# Designing a minibinder against a Bacillota terminase

The target is a terminase from Bacillota, or possibly one domain of it.

Target sequence: MSKRAQELQIDIDNMTISHPVVPGKVLVIVIDGVQGKAKVAEAVEHGFTIVETAKGKTARIKFEESELF

The site consists mainly of β-strands and their adjoining loops, which offer backbone edges for hydrogen bonding and hydrophobic side chains for packing. The binder is a 78-residue miniprotein.

Starting binder sequence: SKLGIVIAIFAVEDGKLKARAVGMLDADVTIKLKVPAPVTEESVRESLRENAGLPESDFDVSLSDDGELTIRLYRRSQ

Structure prediction before any mutation:
């Protein structure tokens, strides 16, 4: 099992999410108020980190890594 | 009464937290981060203004002594 995106708990009473910042990493946090969900992922070091939506909802988070030639 | 979707991007570069955000909020949202000591409250405000393009009225920032950064994103006026 390989998971780059991790579910974040939402404090529904305060509409709050919490996460530590990891030095040396780019964090992408997606808060989907339509579905009541949030996720955090480290962006790829080289390439694209993509949030795909459908019908106004998050559908998936994709990762396209590249290598320098 | 749904909130929409917000994508927020955070990185620490050169001792500063860089923040970007895109999306629509239909209500206030709070994001709490634990940040390393060189990060300052003003550098976060600058990044939200400059990198995320948020007007000052759309956010608040506070940073505690123990490194807890609180970013409040308010409902957009438009």
């Amino acid at each position: 099992m390989s998971k780059r995106a991790q579910e974040l708990q939402i404090d529904i009473d305060n509409m709050t999410i919490s996460h530590p910042v990891v030095p040396g990493k780019v964090l992408v946090i997606v808060i989907d108020g339509v579905q009541g969900k949030a996720k955090v992922a480290e962006a790829v070091e080289h390439g694209f980190t993509i949030v795909e939506t459908a019908k106004g909802k998050t559908a998936r988070i994709k990762f396209e890594e590249s290598e320098l030639f | 009464s749904k909130l929409g979707i917000v994508i927020a991007i955070f990185a620490v570069e050169d001792g500063k937290l860089k923040a970007r955000a895109v999306g629509m909020l239909d209500a206030d949202v709070t994001i709490k981060l634990k940040v390393p000591a060189p990060v300052t409250e003003e550098s976060v405000r600058e990044s939200l203004r400059e990198n995320a393009g948020l007007p000052e009225s759309d956010f608040d920032v506070s940073l505690s002594d123990d490194g807890e950064l609180t970013i409040r994103l308010y409902r957009r006026s438009q």

At the start, binder strand 1 pairs with the target stretch from L27 to G33, and binder strand 3 with the stretch from M15 to V21. Every structure and binding outcome here comes from computation, with no experimental measurement behind it. Each step alters the current lead, the best design so far, which is initially the starting binder.

## The paired strands and their neighbors

Step 1. Binder F10, in strand 1, makes a backbone hydrogen bond with target L27 and rests against target I29. Suppose F10I is present. Is the design predicted to become a poorer binder?

Result: Yes, a poorer one. The variant cannot be placed reliably on the target. Isoleucine is still hydrophobic, so the reach or flat shape of the aromatic ring probably matters.

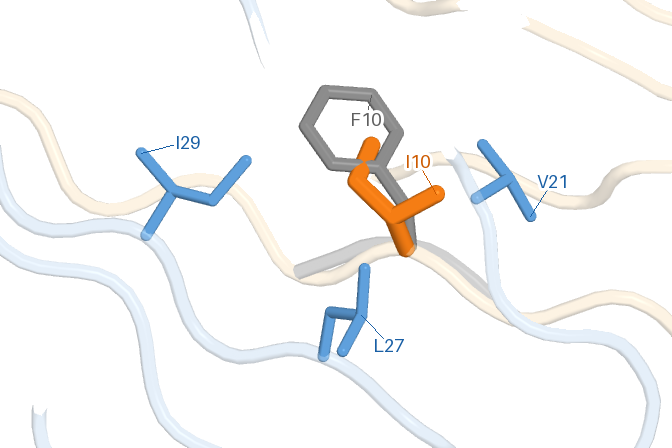
Binder F10I near target V21, L27 and I29, with the old side chain gray, the new one orange and target residues blue. The close-ups each come from a single predicted structure, whose polar contacts are dashed; the text follows the consensus of the predictions, so the two can differ.

Step 2. F10K replaces the same ring, beside target L27 and I29, with a flexible, positively charged chain. Is the design expected to bind better or worse?

Result: Worse, and again no dependable binding arrangement emerges. Burying a charge against target I29 is likely to be costly.

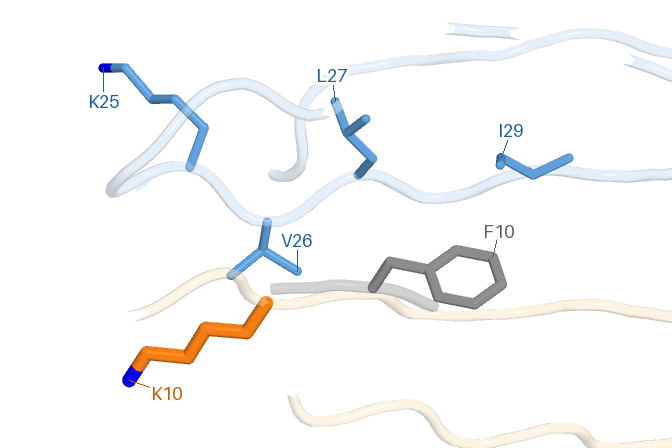
Binder F10K beside target K25, V26, L27 and I29.

Step 3. In binder strand 3, V29 only grazes target M15 and I31. Binder K32 lies against target T16 and S18 and forms backbone hydrogen bonds with target I17 and H19. Does V29K+K32E weaken or strengthen predicted binding?

Result: It weakens it, leaving the binder's position uncertain. One substitution brings a charge near hydrophobic residues and the other reverses a charge on a paired strand. Either could be responsible.

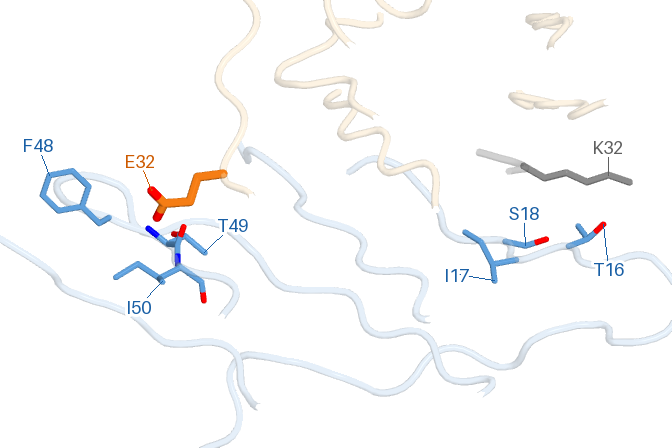
Binder K32E, overlaid on the earlier design's pose, with target T16, I17, S18, F48, T49 and I50.

Step 4. Binder G4, in the loop before strand 1, hydrogen-bonds to the backbone of target G33, while binder F10 meets target L27 and I29. Does G4L+F10I compromise predicted recognition of the target?

Result: Yes, recognition is compromised, and the model gives no trustworthy complex. Since F10I is unfavorable alone, this says little about G4L.

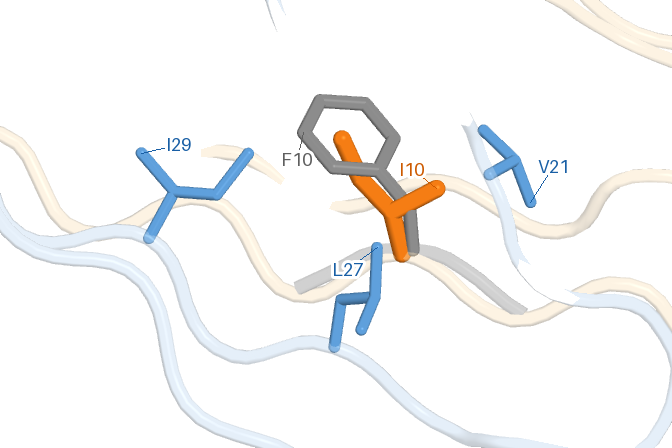
The binder's F10I substitution with target V21, L27 and I29.

Step 5. Binder K34, in strand 3, touches target P20 and pairs through its backbone with target H19 and V21. Suppose K34N is present. Is a poorer binder expected?

Result: No, one about as good as before, so the current lead stays. Binder N34 keeps the contact with target P20 and the bond to V21, though not the bond to H19. The lysine's charge appears dispensable.

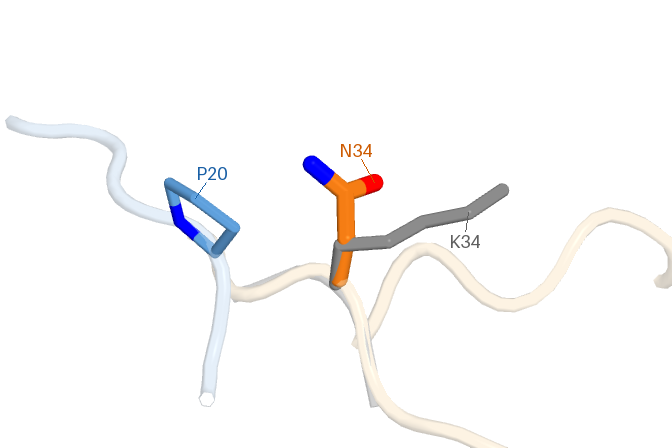
Binder K34N next to target P20.

Step 6. Binder I5, in strand 1, contacts target D32, K57 and T58, and binder K34 runs along target H19, P20 and V21. Is the design predicted to bind better or worse after I5V+K34R?

Result: Neither; it should be similar, and the pair is not kept. The shorter V5 retains only target D32, while R34 preserves the lysine's contacts. Both steps at binder position 34 fit a role based largely on the backbone.

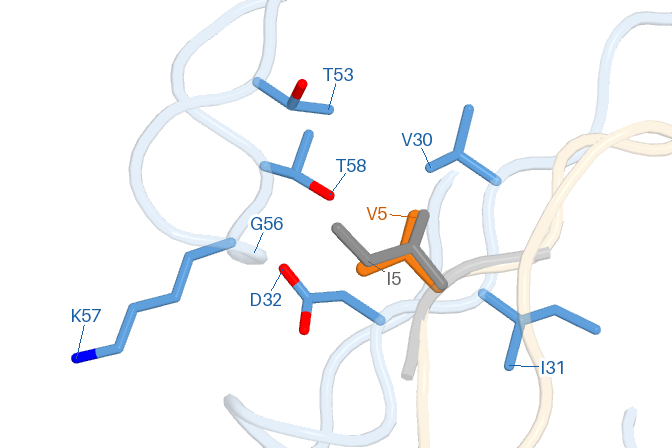
Binder I5V among target V30, I31, D32, T53, G56, K57 and T58.

Step 7. Binder L33, in strand 3, leans on target V21. Does L33A weaken or strengthen modelled binding?

Result: It weakens it, with no clear placement of the binder. Alanine probably leaves a gap where leucine supplies hydrophobic packing.

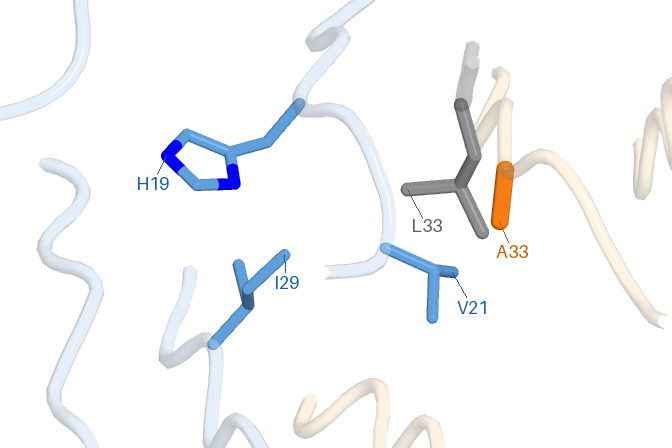
Binder L33A with target H19, V21 and I29.

Step 8. Binder I9, in strand 1, lightly brushes target V26, L27 and V28, as binder V29 in strand 3 does target M15 and I31. Does I9V+V29A compromise predicted recognition?

Result: No, recognition improves greatly, and this variant becomes the current lead. Binder V9 now sits against target V28, while A29 remains in marginal contact with target M15 and I31. Elsewhere, binder L33 gains a contact with target H19 and binder L3 loses one with target G33. Smaller hydrophobic side chains may let the strands settle together more comfortably, but neither substitution can be credited alone.

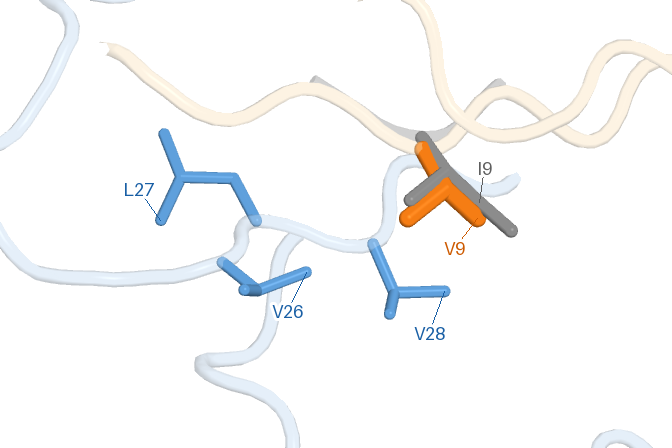
Binder I9V alongside target V26, L27 and V28.

Step 9. Binder F10 still engages target L27 and I29, and binder R20, in strand 2, just reaches target V26. Suppose F10M+R20A is present. Does the prediction show a poorer binder?

Result: Yes, a poorer one. M10 keeps the backbone bond to target L27 but loses the packing against I29. A20 has no lasting target contact, and binder V9 loses its hold on target V28. This fits a preference for phenylalanine at position 10, although R20A may contribute.

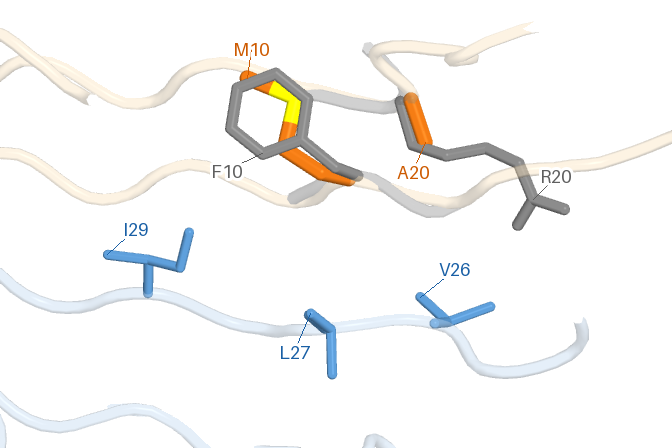
Binder F10M+R20A with target V26, L27 and I29.

## The loops and adjoining strands

Step 10. Binder G4 bonds to the backbone of target G33 and has no side chain to accommodate. Is the design expected to bind better or worse after G4S?

Result: Far worse. S4 keeps the hydrogen bond and adds packing against target G33, while binder L33 loses contact with target H19. The loop may need glycine's small size or its freedom to adopt unusual backbone angles.

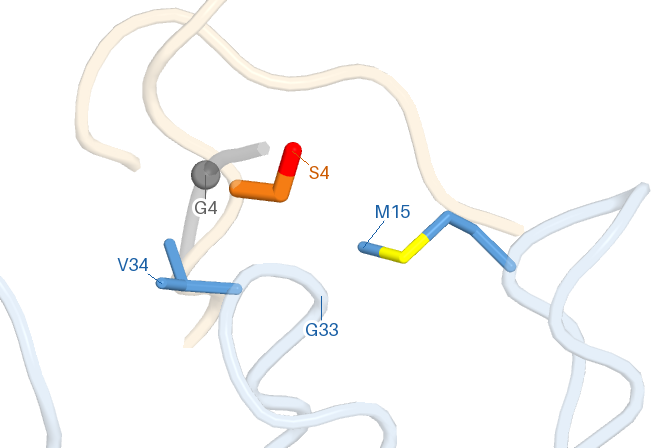
Binder G4S near target M15, G33 and V34.

Step 11. Binder L25, in strand 2, has no consistent contact with the target. Does L25Y weaken or strengthen predicted binding?

Result: It strengthens it, and L25Y joins I9V+V29A in the current lead. The tyrosine makes no consistent target contact either, so the contacts do not explain the gain. An effect on the binder's own fold is one possibility.

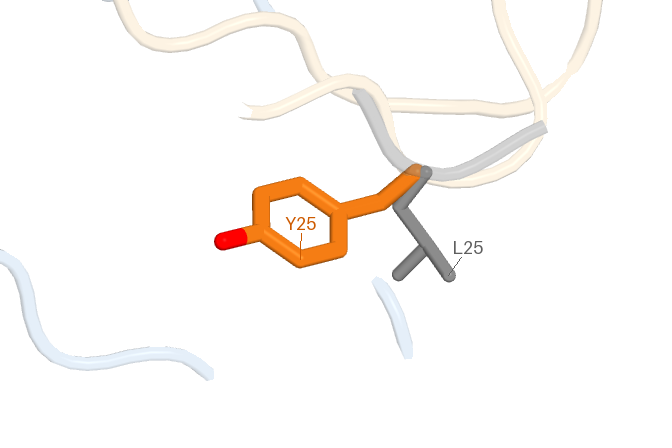
Binder L25Y, with no target residue close enough to draw.

Step 12. Binder A27 and E56 both lie in loops. The first skims target M15, and the second has no regular target partner. Does A27L+E56D compromise modelled recognition?

Result: Yes, severely. Binder L27 presses against target M15, I31 and G33, D56 remains unengaged, and binder V35 loses a contact with target V21. The leucine may crowd the interface, though this pair cannot separate the two substitutions.

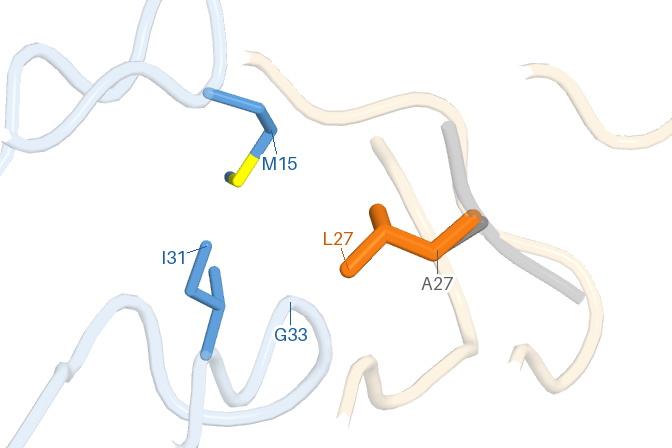
Binder A27L with target M15, I31 and G33.

Step 13. Binder loop residue D28 grazes target M15. Binder T30, in strand 3, contacts target T16 and forms backbone hydrogen bonds with target M15 and I17. Suppose D28E+T30G is present. Is the design predicted to become a poorer binder?

Result: Yes, a far poorer one, with no convincing bound arrangement. Threonine favors β-strands, whereas glycine adds flexibility and offers no side chain for packing, so the pairing may fray. A contribution from D28E cannot be excluded.

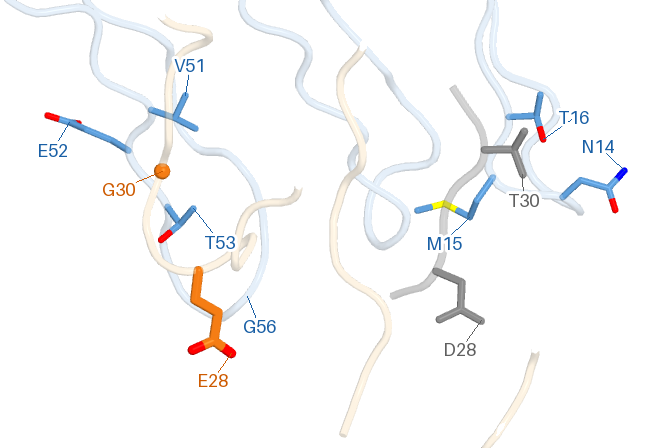
Binder D28E+T30G, overlaid on the earlier design's pose, with target N14, M15, T16, V51, E52, T53 and G56.

Step 14. The binder's I31, in strand 3, nestles against the target's I17 and I31, while binder loop residue P36 only brushes target V21. Is computed binding better or worse after I31T+P36F?

Result: Far worse, and the binder's placement becomes unreliable. A smaller, polar threonine probably suits the target's isoleucines poorly, and exchanging proline for a bulky ring could also reshape the loop.

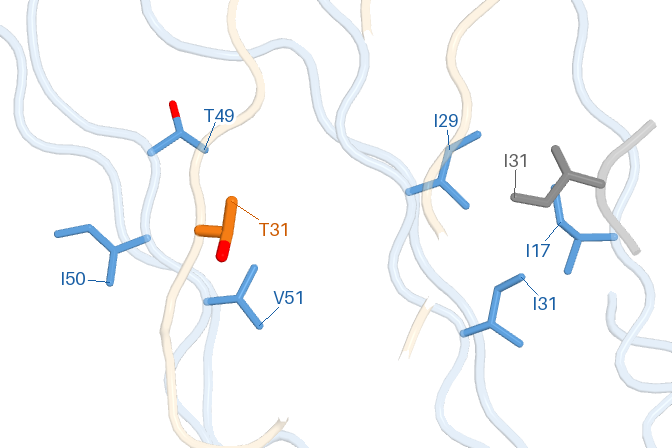
Binder I31T, overlaid on the earlier design's pose, with target I17, I29, I31, T49, I50 and V51.

## The helix and the interface loops

Step 15. Binder E46, in helix 1, makes no sustained contact with the target. Does the charge reversal E46R weaken or strengthen predicted binding?

Result: Neither; it holds steady, and the current lead is unchanged. R46 does not engage the target either, which is probably why its charge matters little.

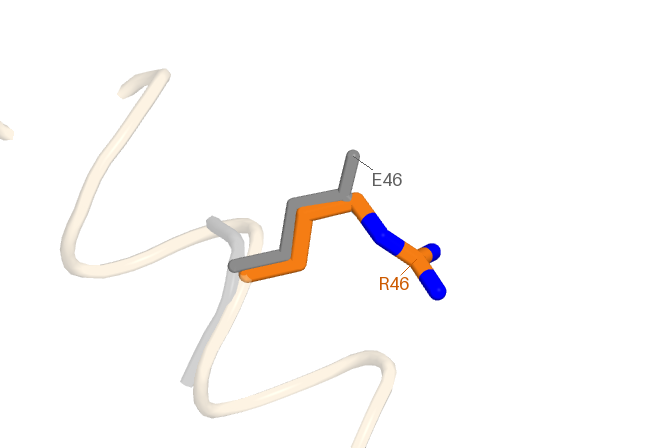
Binder E46R, with no target residue near enough to show.

Step 16. Binder L3, in the opening loop, rests on target V34 in the current lead. Is L3K expected to compromise recognition?

Result: No, recognition is essentially unaffected, and the substitution is not carried forward. K3 only skims target G33 and V34, suggesting that the leucine's packing contributes little.

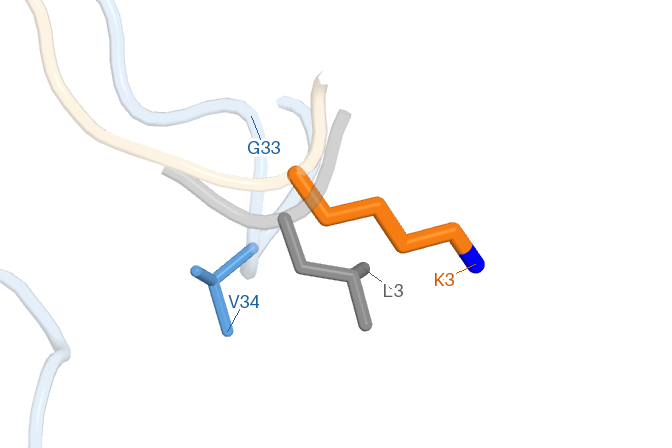
Binder L3K beside target G33 and V34.

Step 17. Binder loop residue A27 makes only glancing contact with target M15. Suppose A27L is present without E56D. Is a poorer binder predicted?

Result: Yes, a far poorer one. The leucine again meets target M15, I31 and G33, and it is enough by itself to cause a large decline. Its bulk may force the loop or the neighboring strands into a less favorable fit, despite the added contacts.

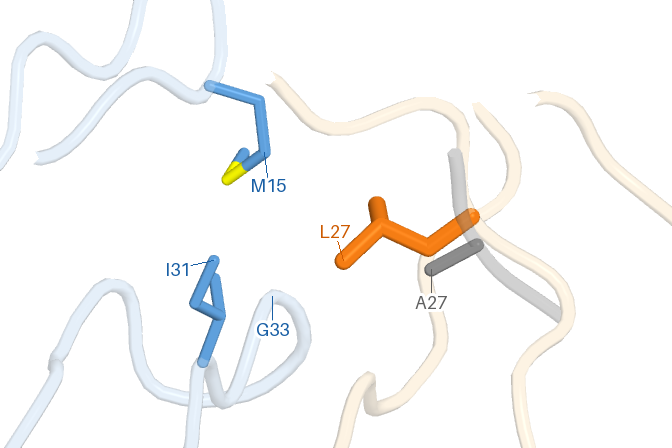
Binder A27L near target M15, I31 and G33.

## The interface as a whole

The best design carries I9V+L25Y+V29A. It is predicted to bind far better than the starting design, and its interface is modelled with confidence.

Final binder sequence: SKLGIVIAVFAVEDGKLKARAVGMYDADATIKLKVPAPVTEESVRESLRENAGLPESDFDVSLSDDGELTIRLYRRSQ

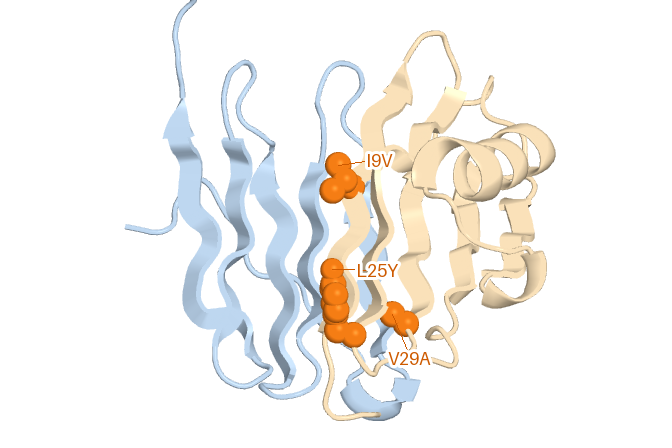
The whole final complex, with the target pale blue, the binder pale orange and the side chains changed by I9V+L25Y+V29A as orange spheres.

The predictions favor a binder that pairs with two target strands. Binder G4, V6, A8 and F10 bond to the backbone of target G33, I31, I29 and L27, while binder T30, K32 and K34 pair along target M15 to V21. Hydrophobic packing accompanies these bonds: binder I7 meets target V30 and V51, binder F10 meets target I29, binder I31 meets target I17 and I31, and binder L33 meets target V21.

Among the binder residues tried, the predictions prefer phenylalanine at 10, leucine at 33, glycine at 4 and alanine at 27. They also favor the smaller pair of valine at 9 and alanine at 29, and tyrosine at 25 for reasons the contacts do not reveal. A strand-forming residue at 30 and a hydrophobic one at 31 look worth keeping, though that evidence comes from paired substitutions. Positions 3, 5, 34 and 46 tolerate the changes tested.

The predictions argue against extra bulk at binder positions 4 and 27, losing the ring at 10, trimming 33, and combining a new charge at 29 with a reversed one at 32. They appear to reward side chains that fit around the strand pairing more than side chains that simply add contact.